Scientist: A tryptophan stands out on a strand of our target, a BrnT family toxin, beside a loop of a 64-residue minibinder.

The target sequence is: MNERQFLFEWDEAKASANLRKHDVSFELARTIFYDPGLLTVADLEHSQTEERWFSIGYAANGTMLSVVYLWSAAGPLTTKVRLISARKATPAEIRQYQENV

The starting binder is: MLSEFQKKLIESAEANKEAILKFIREAKESGDFEKKFSEFLAEFQKDNPMVGERTLRKMVKLFQ

This is the structural model for those sequences.
């Protein structure tokens, strides 16, 4: 049985600020990583000193979110994800998620 | 107006332009796009582990 494990972390002050600004909790944001259709691209501008990533996916409540995060290996089957910011996906981002390639 | 995702997609595609163009040429010469794409994806993911098939297809499409 192959199974990916995630360890999520975040700065609580940033989580609170994100909730006030975007009305999106990081507890909700972490759920997009279980969307099998998750769409991910590197954030090269900010990846010179750390691996920063941008993903679009459905959260557990059915809302599509855009999430910025850091990624690192935490074990052979374990990925550590540090959440930086999260917001509702824009109409353009929803279209990009839904577009067949 | 480009979305944040689209801007990052273009930037990532431009940063990997040589490899993508090489893949396109090799896929055309082989006549088996999907086989060559699978090989390219596996190689690409060595340095881009969070990037899936859908994103890489979108990057390739920018040069076609």
């Amino acid at each position: 049985m192959n199974e990916r494990q995630f360890l999520f972390e975040w700065d609580e002050a940033k989580a609170s600020a994100n909730l006030r600004k975007h009305d999106v909790s990081f507890e909700l944001a972490r759920t997009i990583f279980y969307d099998p259709g998750l769409l991910t691209v590197a954030d090269l501008e900010h990846s010179q000193t750390e691996e920063r990533w941008f993903s679009i996916g459905y959260a557990a409540n059915g809302t599509m979110l855009s999430v910025v995060y850091l990624w690192s290996a935490a074990g052979p089957l374990t990925t550590k994800v540090r959440l930086i910011s999260a917001r509702k996906a824009t109409p353009a981002e929803i279209r990009q998620y839904q577009e067949n390639v | 107006m480009l979305s944040e995702f689209q801007k990052k997609l273009i930037e990532s595609a431009e940063a990997n332009k040589e490899a993508i163009l090489k893949f396109i040429r090799e896929a055309k010469e082989s006549g088996d796009f999907e086989k060559k794409f699978s090989e390219f994806l596996a190689e690409f993911q060595k340095d881009n582990p969070m990037v899936g098939e859908r994103t890489l297809r979108k990057m390739v499409k920018l040069f076609q």

How do they meet?

Colleague: That tryptophan is the target's Trp53, which joins Trp71 in receiving the binder's loop. The binder's first and third helices lie against the target's strands, a helix and its tail. All structures and effects here come from computation, not experiment.

Scientist: How does the binder substitution p.Val51Tyr alter the interaction?

Colleague: The predicted interaction is greatly diminished. Val51, in the binder's loop, rests against target Trp53, whereas the tyrosine candidate has no reliable placement. There may be too little room for a second large ring. The starting design remains the incumbent, our best so far.

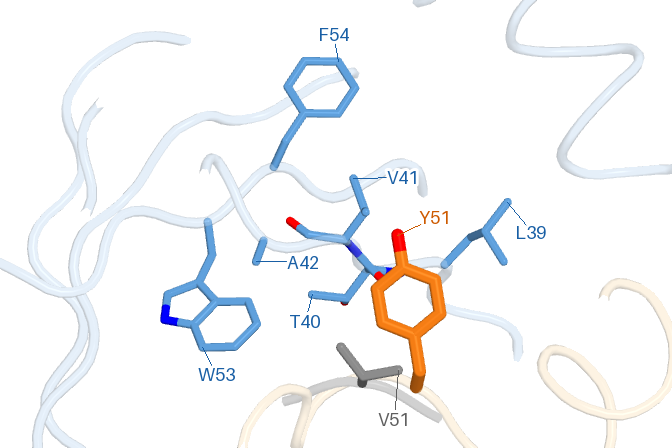
The p.Val51Tyr candidate is overlaid on the earlier pose, with the old side chain gray, the new one orange and target residues, including Thr40 and Trp53, blue. In every panel, a dashed line is a polar contact in that particular model; the description keeps to bonds found in a majority of the models.

Scientist: Is binding better after p.Met50Tyr, or not?

Colleague: It's predicted to be much worse. The loop's Met50 nestles among target Thr40, Trp53, Tyr69 and Trp71. With tyrosine, no convincing complex emerges, perhaps because a broad, rigid ring cannot fit where methionine bends.

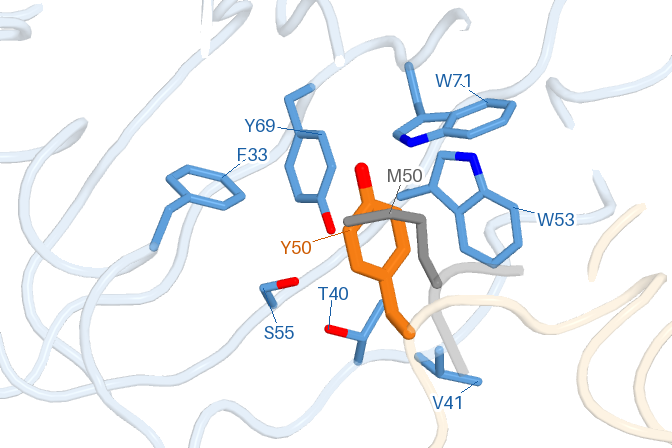
The p.Met50Tyr candidate is overlaid on the earlier pose near target Trp53, Tyr69 and Trp71.

Scientist: Does the p.Lys61His candidate still hold onto the target as well?

Colleague: Yes, and even better in the prediction, so it becomes the incumbent. On the third helix, Lys61 only grazes target Glu99, while histidine lies against target Val101, which plausibly suits a compact ring. Meanwhile, binder Lys58 trades its salt bridge with target Glu99 for a hydrogen bond to that residue's backbone, and binder Arg57 leaves Val101.

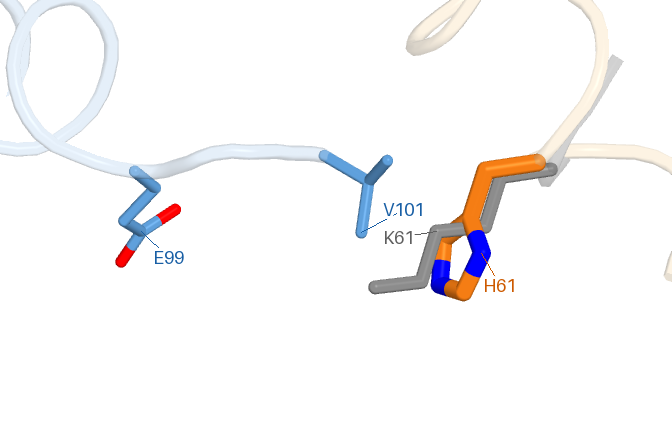
The p.Lys61His substitution is shown with target Glu99 and Val101.

Scientist: Is the effect of p.Lys8Asn on affinity positive, negative, or null?

Colleague: About null, as modelled, so the incumbent stays. Lys8, on the first helix, touches target Val41, Asp43 and Phe54 and forms a salt bridge with Asp43. Asparagine keeps only the Val41 contact, suggesting that this charge pair contributes little overall.

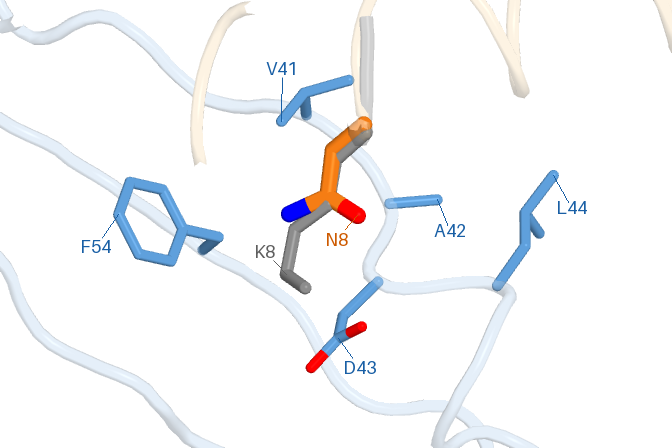
The p.Lys8Asn substitution is shown with target Val41, Asp43 and Phe54.

Scientist: Is the p.Arg54Asn candidate a stronger binder?

Colleague: No, it's predicted to be far weaker. From the third helix, Arg54 hydrogen-bonds to the target backbone at Gly37 and Tyr97 and leans on Leu39. Asparagine merely brushes target Pro36, Gly37 and Leu39. It can donate hydrogen bonds too, but is probably too short to make these.

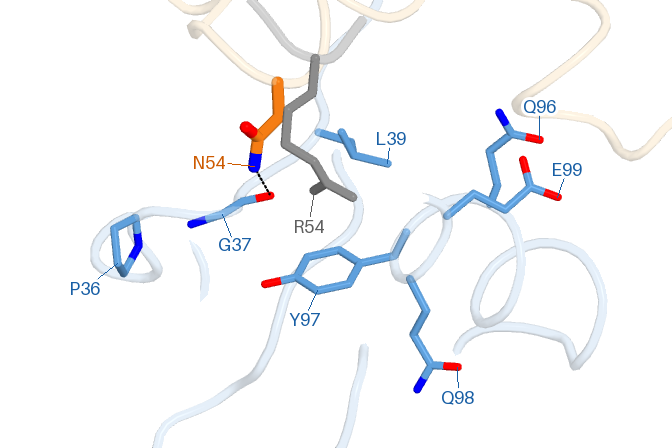
The p.Arg54Asn substitution is shown with target Gly37, Leu39 and Tyr97.

Scientist: How does p.His61Val alter the interaction?

Colleague: The computed interaction is diminished. Histidine reaches target Val101, but valine finds no lasting contact. Binder Lys58 also loses its contact with Val101 and its hydrogen bond to the target's Glu99 backbone, so the histidine may help steady its neighbour.

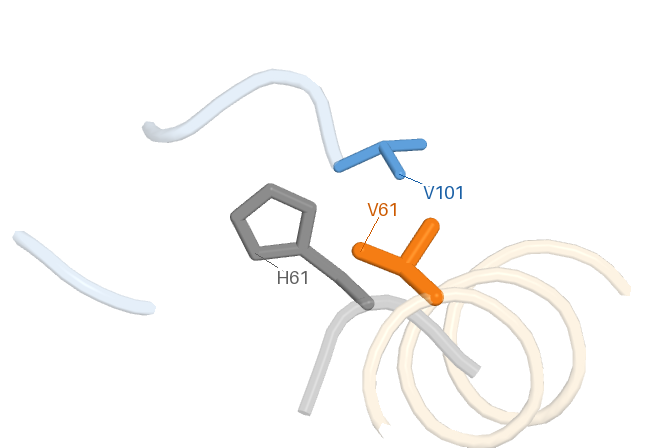
The p.His61Val substitution is shown with target Val101.

Scientist: Is binding better after p.His61Ile?

Colleague: No, it's expected to be worse, and His61 stays. Isoleucine touches target Val101 just as histidine does, so the contacts don't explain the difference. Simply reaching that valine appears insufficient.

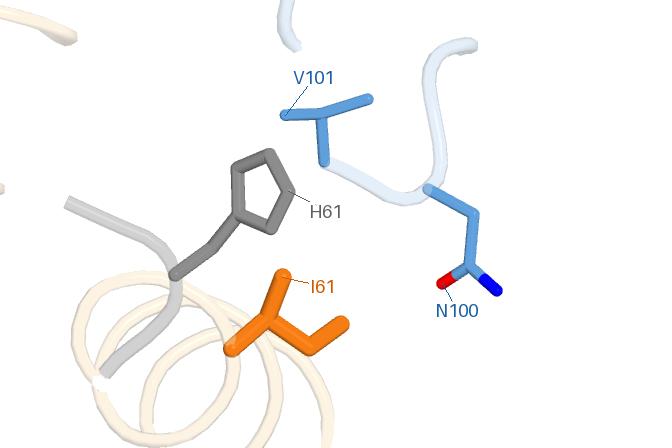
The p.His61Ile substitution is shown with target Asn100 and Val101.

Scientist: Does the p.Lys8Phe candidate hold on as well as the incumbent?

Colleague: No, its predicted hold is far poorer. Lysine lies along target Val41, Asp43 and Phe54, but with phenylalanine the binder cannot be placed with confidence. Since asparagine gives up the salt bridge harmlessly, the likelier problem is a bulky, nonpolar ring beside the charged Asp43.

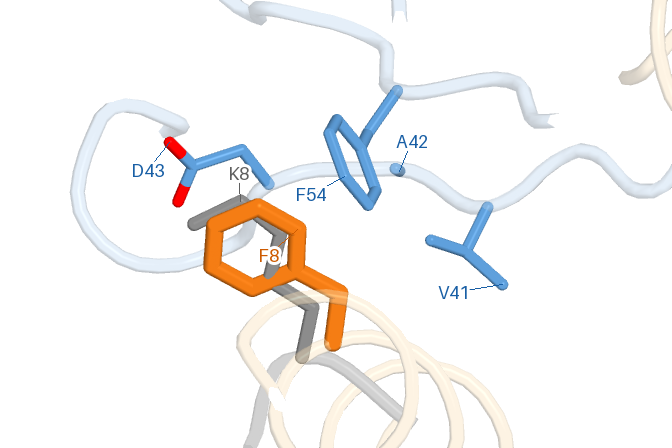
The p.Lys8Phe substitution is shown with target Val41, Asp43 and Phe54.

Scientist: Is the effect of p.Lys58Phe on affinity positive, negative, or null?

Colleague: Negative, by prediction. On the third helix, Lys58 touches target Leu39 and Val101 while hydrogen-bonding to the backbone of Gln96 and Glu99. Phenylalanine rests against Leu39, Glu99 and Val101, but its ring has no donor for those bonds, which probably accounts for the loss.

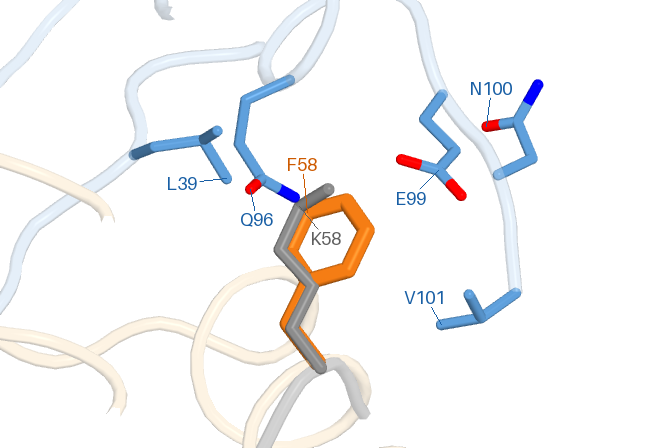
The p.Lys58Phe substitution is shown with target Leu39, Gln96, Glu99 and Val101.

Scientist: Does p.Lys58Arg make a stronger binder?

Colleague: No, a much weaker one, as computed. Arginine retains lysine's contacts and adds a salt bridge with target Glu99, while binder Phe5 loses contact with target Gln96. That hardly explains so large a drop, but it shows that conserving charge is no guarantee.

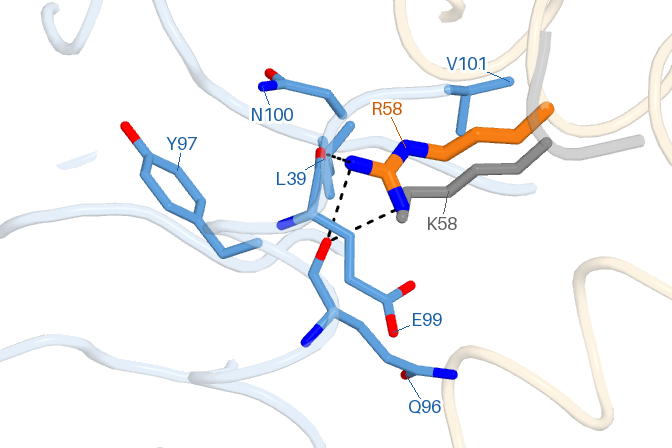
The p.Lys58Arg substitution is shown with target Leu39, Gln96, Glu99 and Val101.

Scientist: What does p.Met50Ala do to the interaction?

Colleague: It sharply diminishes the predicted interaction. In the incumbent, Met50 contacts target Phe33, Thr40, Trp53, Tyr69 and Trp71, and its backbone hydrogen-bonds to Thr40. The alanine candidate has no dependable bound arrangement. A lone methyl group may neither cover the aromatic surface nor hold the loop in shape.

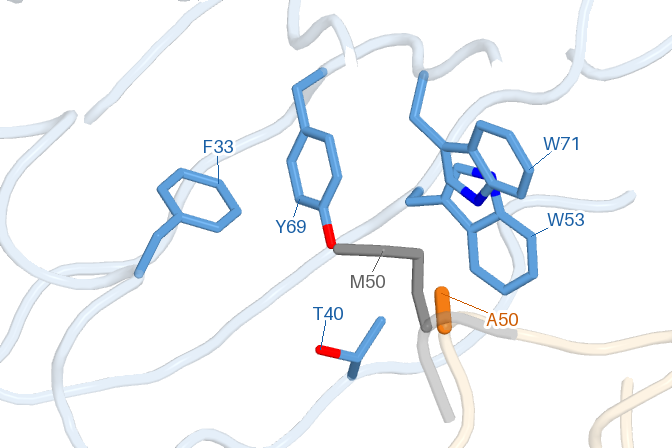
The p.Met50Ala candidate is overlaid on the earlier pose near target Phe33, Trp53, Tyr69 and Trp71.

Scientist: Is binding better after p.Arg54Thr, or not?

Colleague: It's modelled as worse. Threonine preserves the contact with target Leu39 but lacks arginine's hydrogen bonds to the Gly37 and Tyr97 backbone. As with asparagine, a short polar side chain seems unable to span the gap.

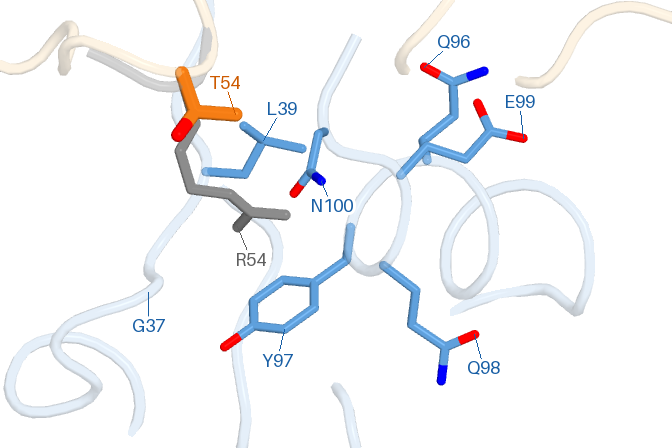
The p.Arg54Thr substitution is shown with target Gly37, Leu39 and Tyr97.

Scientist: Does the p.Ser12His candidate hold on as well as before?

Colleague: Yes, and it's predicted to hold better, making it the incumbent with His61 retained. Ser12, on the first helix, only skims target Val41, Ala42 and Leu44. Histidine settles against Val41 and Ala42 and hydrogen-bonds to the Ala42 backbone, apparently supplying reach that serine lacks. Binder Phe5 also gains contact with target Glu93, and binder Leu9 with target Val41.

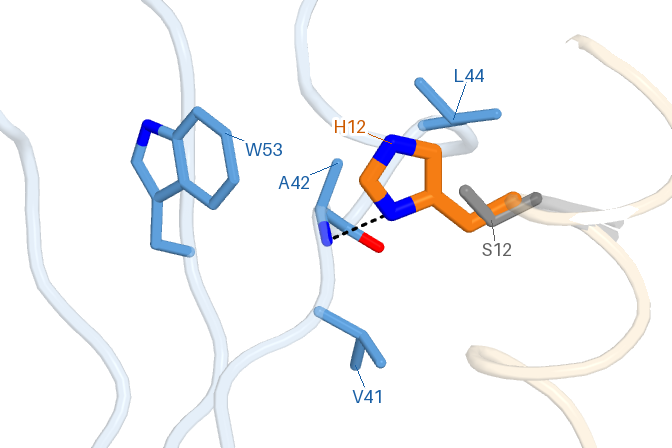
The p.Ser12His substitution is shown with target Val41, Ala42 and Leu44.

Scientist: Is the effect of p.Leu9Val on affinity positive, negative, or null?

Colleague: The computed effect is negative. Both side chains touch target Val41 from the first helix. Binder Gln6 gains packing against target Gln96, while binder Arg54 loses packing against target Gly37. These small shifts offer no clear explanation, though valine generally suits helices less well than leucine.

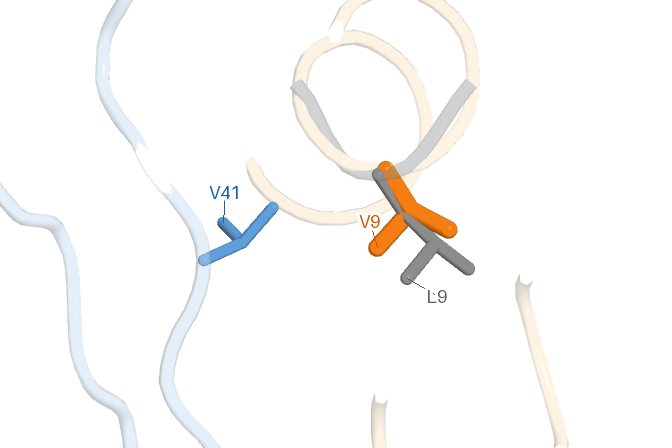
The p.Leu9Val substitution is shown with target Val41.

Scientist: Is the p.His12Arg candidate a stronger binder?

Colleague: No, it's expected to be far weaker. His12 fits against target Val41 and Ala42 and bonds to the latter's backbone, whereas arginine leaves the binder's position uncertain. Its long, charged side chain may overshoot a space that histidine fills.

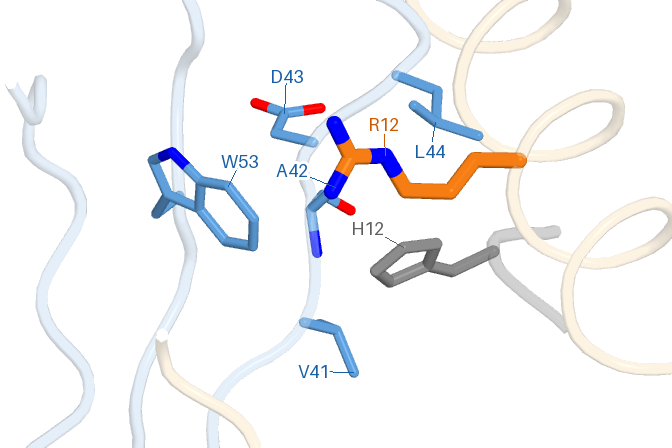
The p.His12Arg candidate is overlaid on the earlier pose near target Val41, Ala42 and Asp43.

Scientist: How does p.Lys58Met alter the interaction?

Colleague: The modelled interaction is diminished. Methionine mimics lysine's nonpolar stem, keeping the contacts with target Leu39 and Val101, but loses the hydrogen bonds to the Gln96 and Glu99 backbone. Taken with phenylalanine and arginine, this suggests the position needs both a donor and lysine's slim shape.

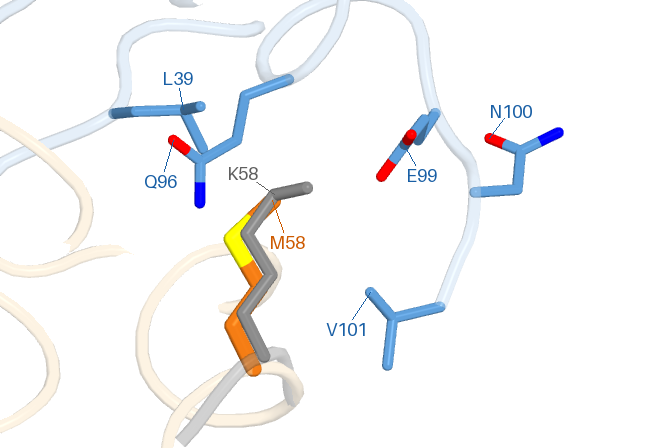
The p.Lys58Met substitution is shown with target Leu39, Gln96, Glu99 and Val101.

Scientist: Is binding better after p.Ser3Met?

Colleague: No, predicted binding is worse. Ser3, just before the first helix, hydrogen-bonds to target Gln96, while methionine touches target Ala92 instead. Binder His12 gains contact with target Trp53, but binder Glu4, Phe5 and Met50 lose their packing against target Phe54, Glu93 and Thr40, respectively. The substitution may shift how the whole binder sits.

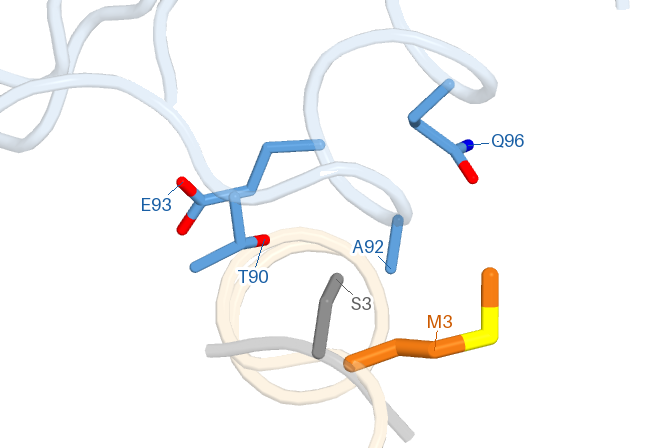
The p.Ser3Met substitution is shown with target Ala92, Glu93 and Gln96.

Scientist: Does the p.Met50Pro candidate still hold onto the target as well?

Colleague: Yes, and better, according to the prediction, so it becomes the incumbent. Proline keeps only target Trp53 and Trp71 among methionine's partners and gives up the backbone hydrogen bond to Thr40. Binder Asn48 regains contact with Trp53, and binder Ser3 now touches target Glu93. Proline may stiffen the loop while presenting a compact ring to the tryptophans, a combination neither alanine nor tyrosine offers.

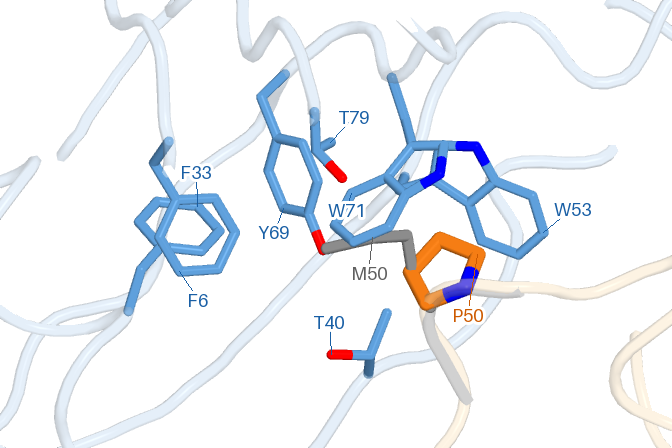
The p.Met50Pro substitution is shown with target Thr40, Trp53, Tyr69 and Trp71.

Scientist: Which design is best overall?

Colleague: The one carrying p.Ser12His/p.Met50Pro/p.Lys61His. It is predicted to bind far better than the starting design, and its interface is modelled with confidence.

Its sequence is: MLSEFQKKLIEHAEANKEAILKFIREAKESGDFEKKFSEFLAEFQKDNPPVGERTLRKMVHLFQ

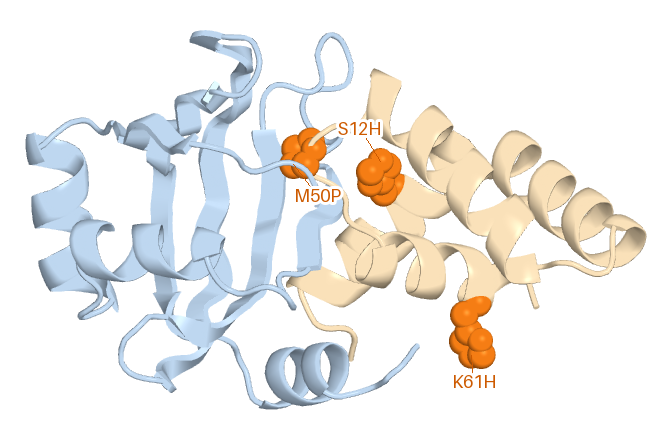
The whole final complex is shown with the target pale blue, the binder pale orange and the side chains of p.Ser12His/p.Met50Pro/p.Lys61His as orange spheres.

Scientist: What does this target want from a binder, then?

Colleague: The predictions favor side chains with the reach and shape to hydrogen-bond to its backbone: binder His12 to target Ala42, binder Arg54 to target Gly37, Tyr97 and Glu99, and binder Lys58 to target Gln96 and Glu99. They also favor compact rings, with proline at binder position 50 against the target's tryptophans and histidine at 61 against target Val101.

In the binder, keep serine at 3, leucine at 9 and valine at 51, while position 8 accepts lysine or asparagine. Binder Phe5 covers target Leu39, Val41, Phe54 and Ile56, binder Glu4 pairs with target Arg87, and binder Thr55 bonds to the target's Thr40 backbone, though no candidate tests those positions.

The predictions argue against large aromatics at binder positions 8, 50, 51 and 58, alanine at 50, short side chains at 54, valine or isoleucine at 61, methionine at 3 or 58, and arginine at 12 or 58. They appear to reward a precise fit more than extra contacts or salt bridges.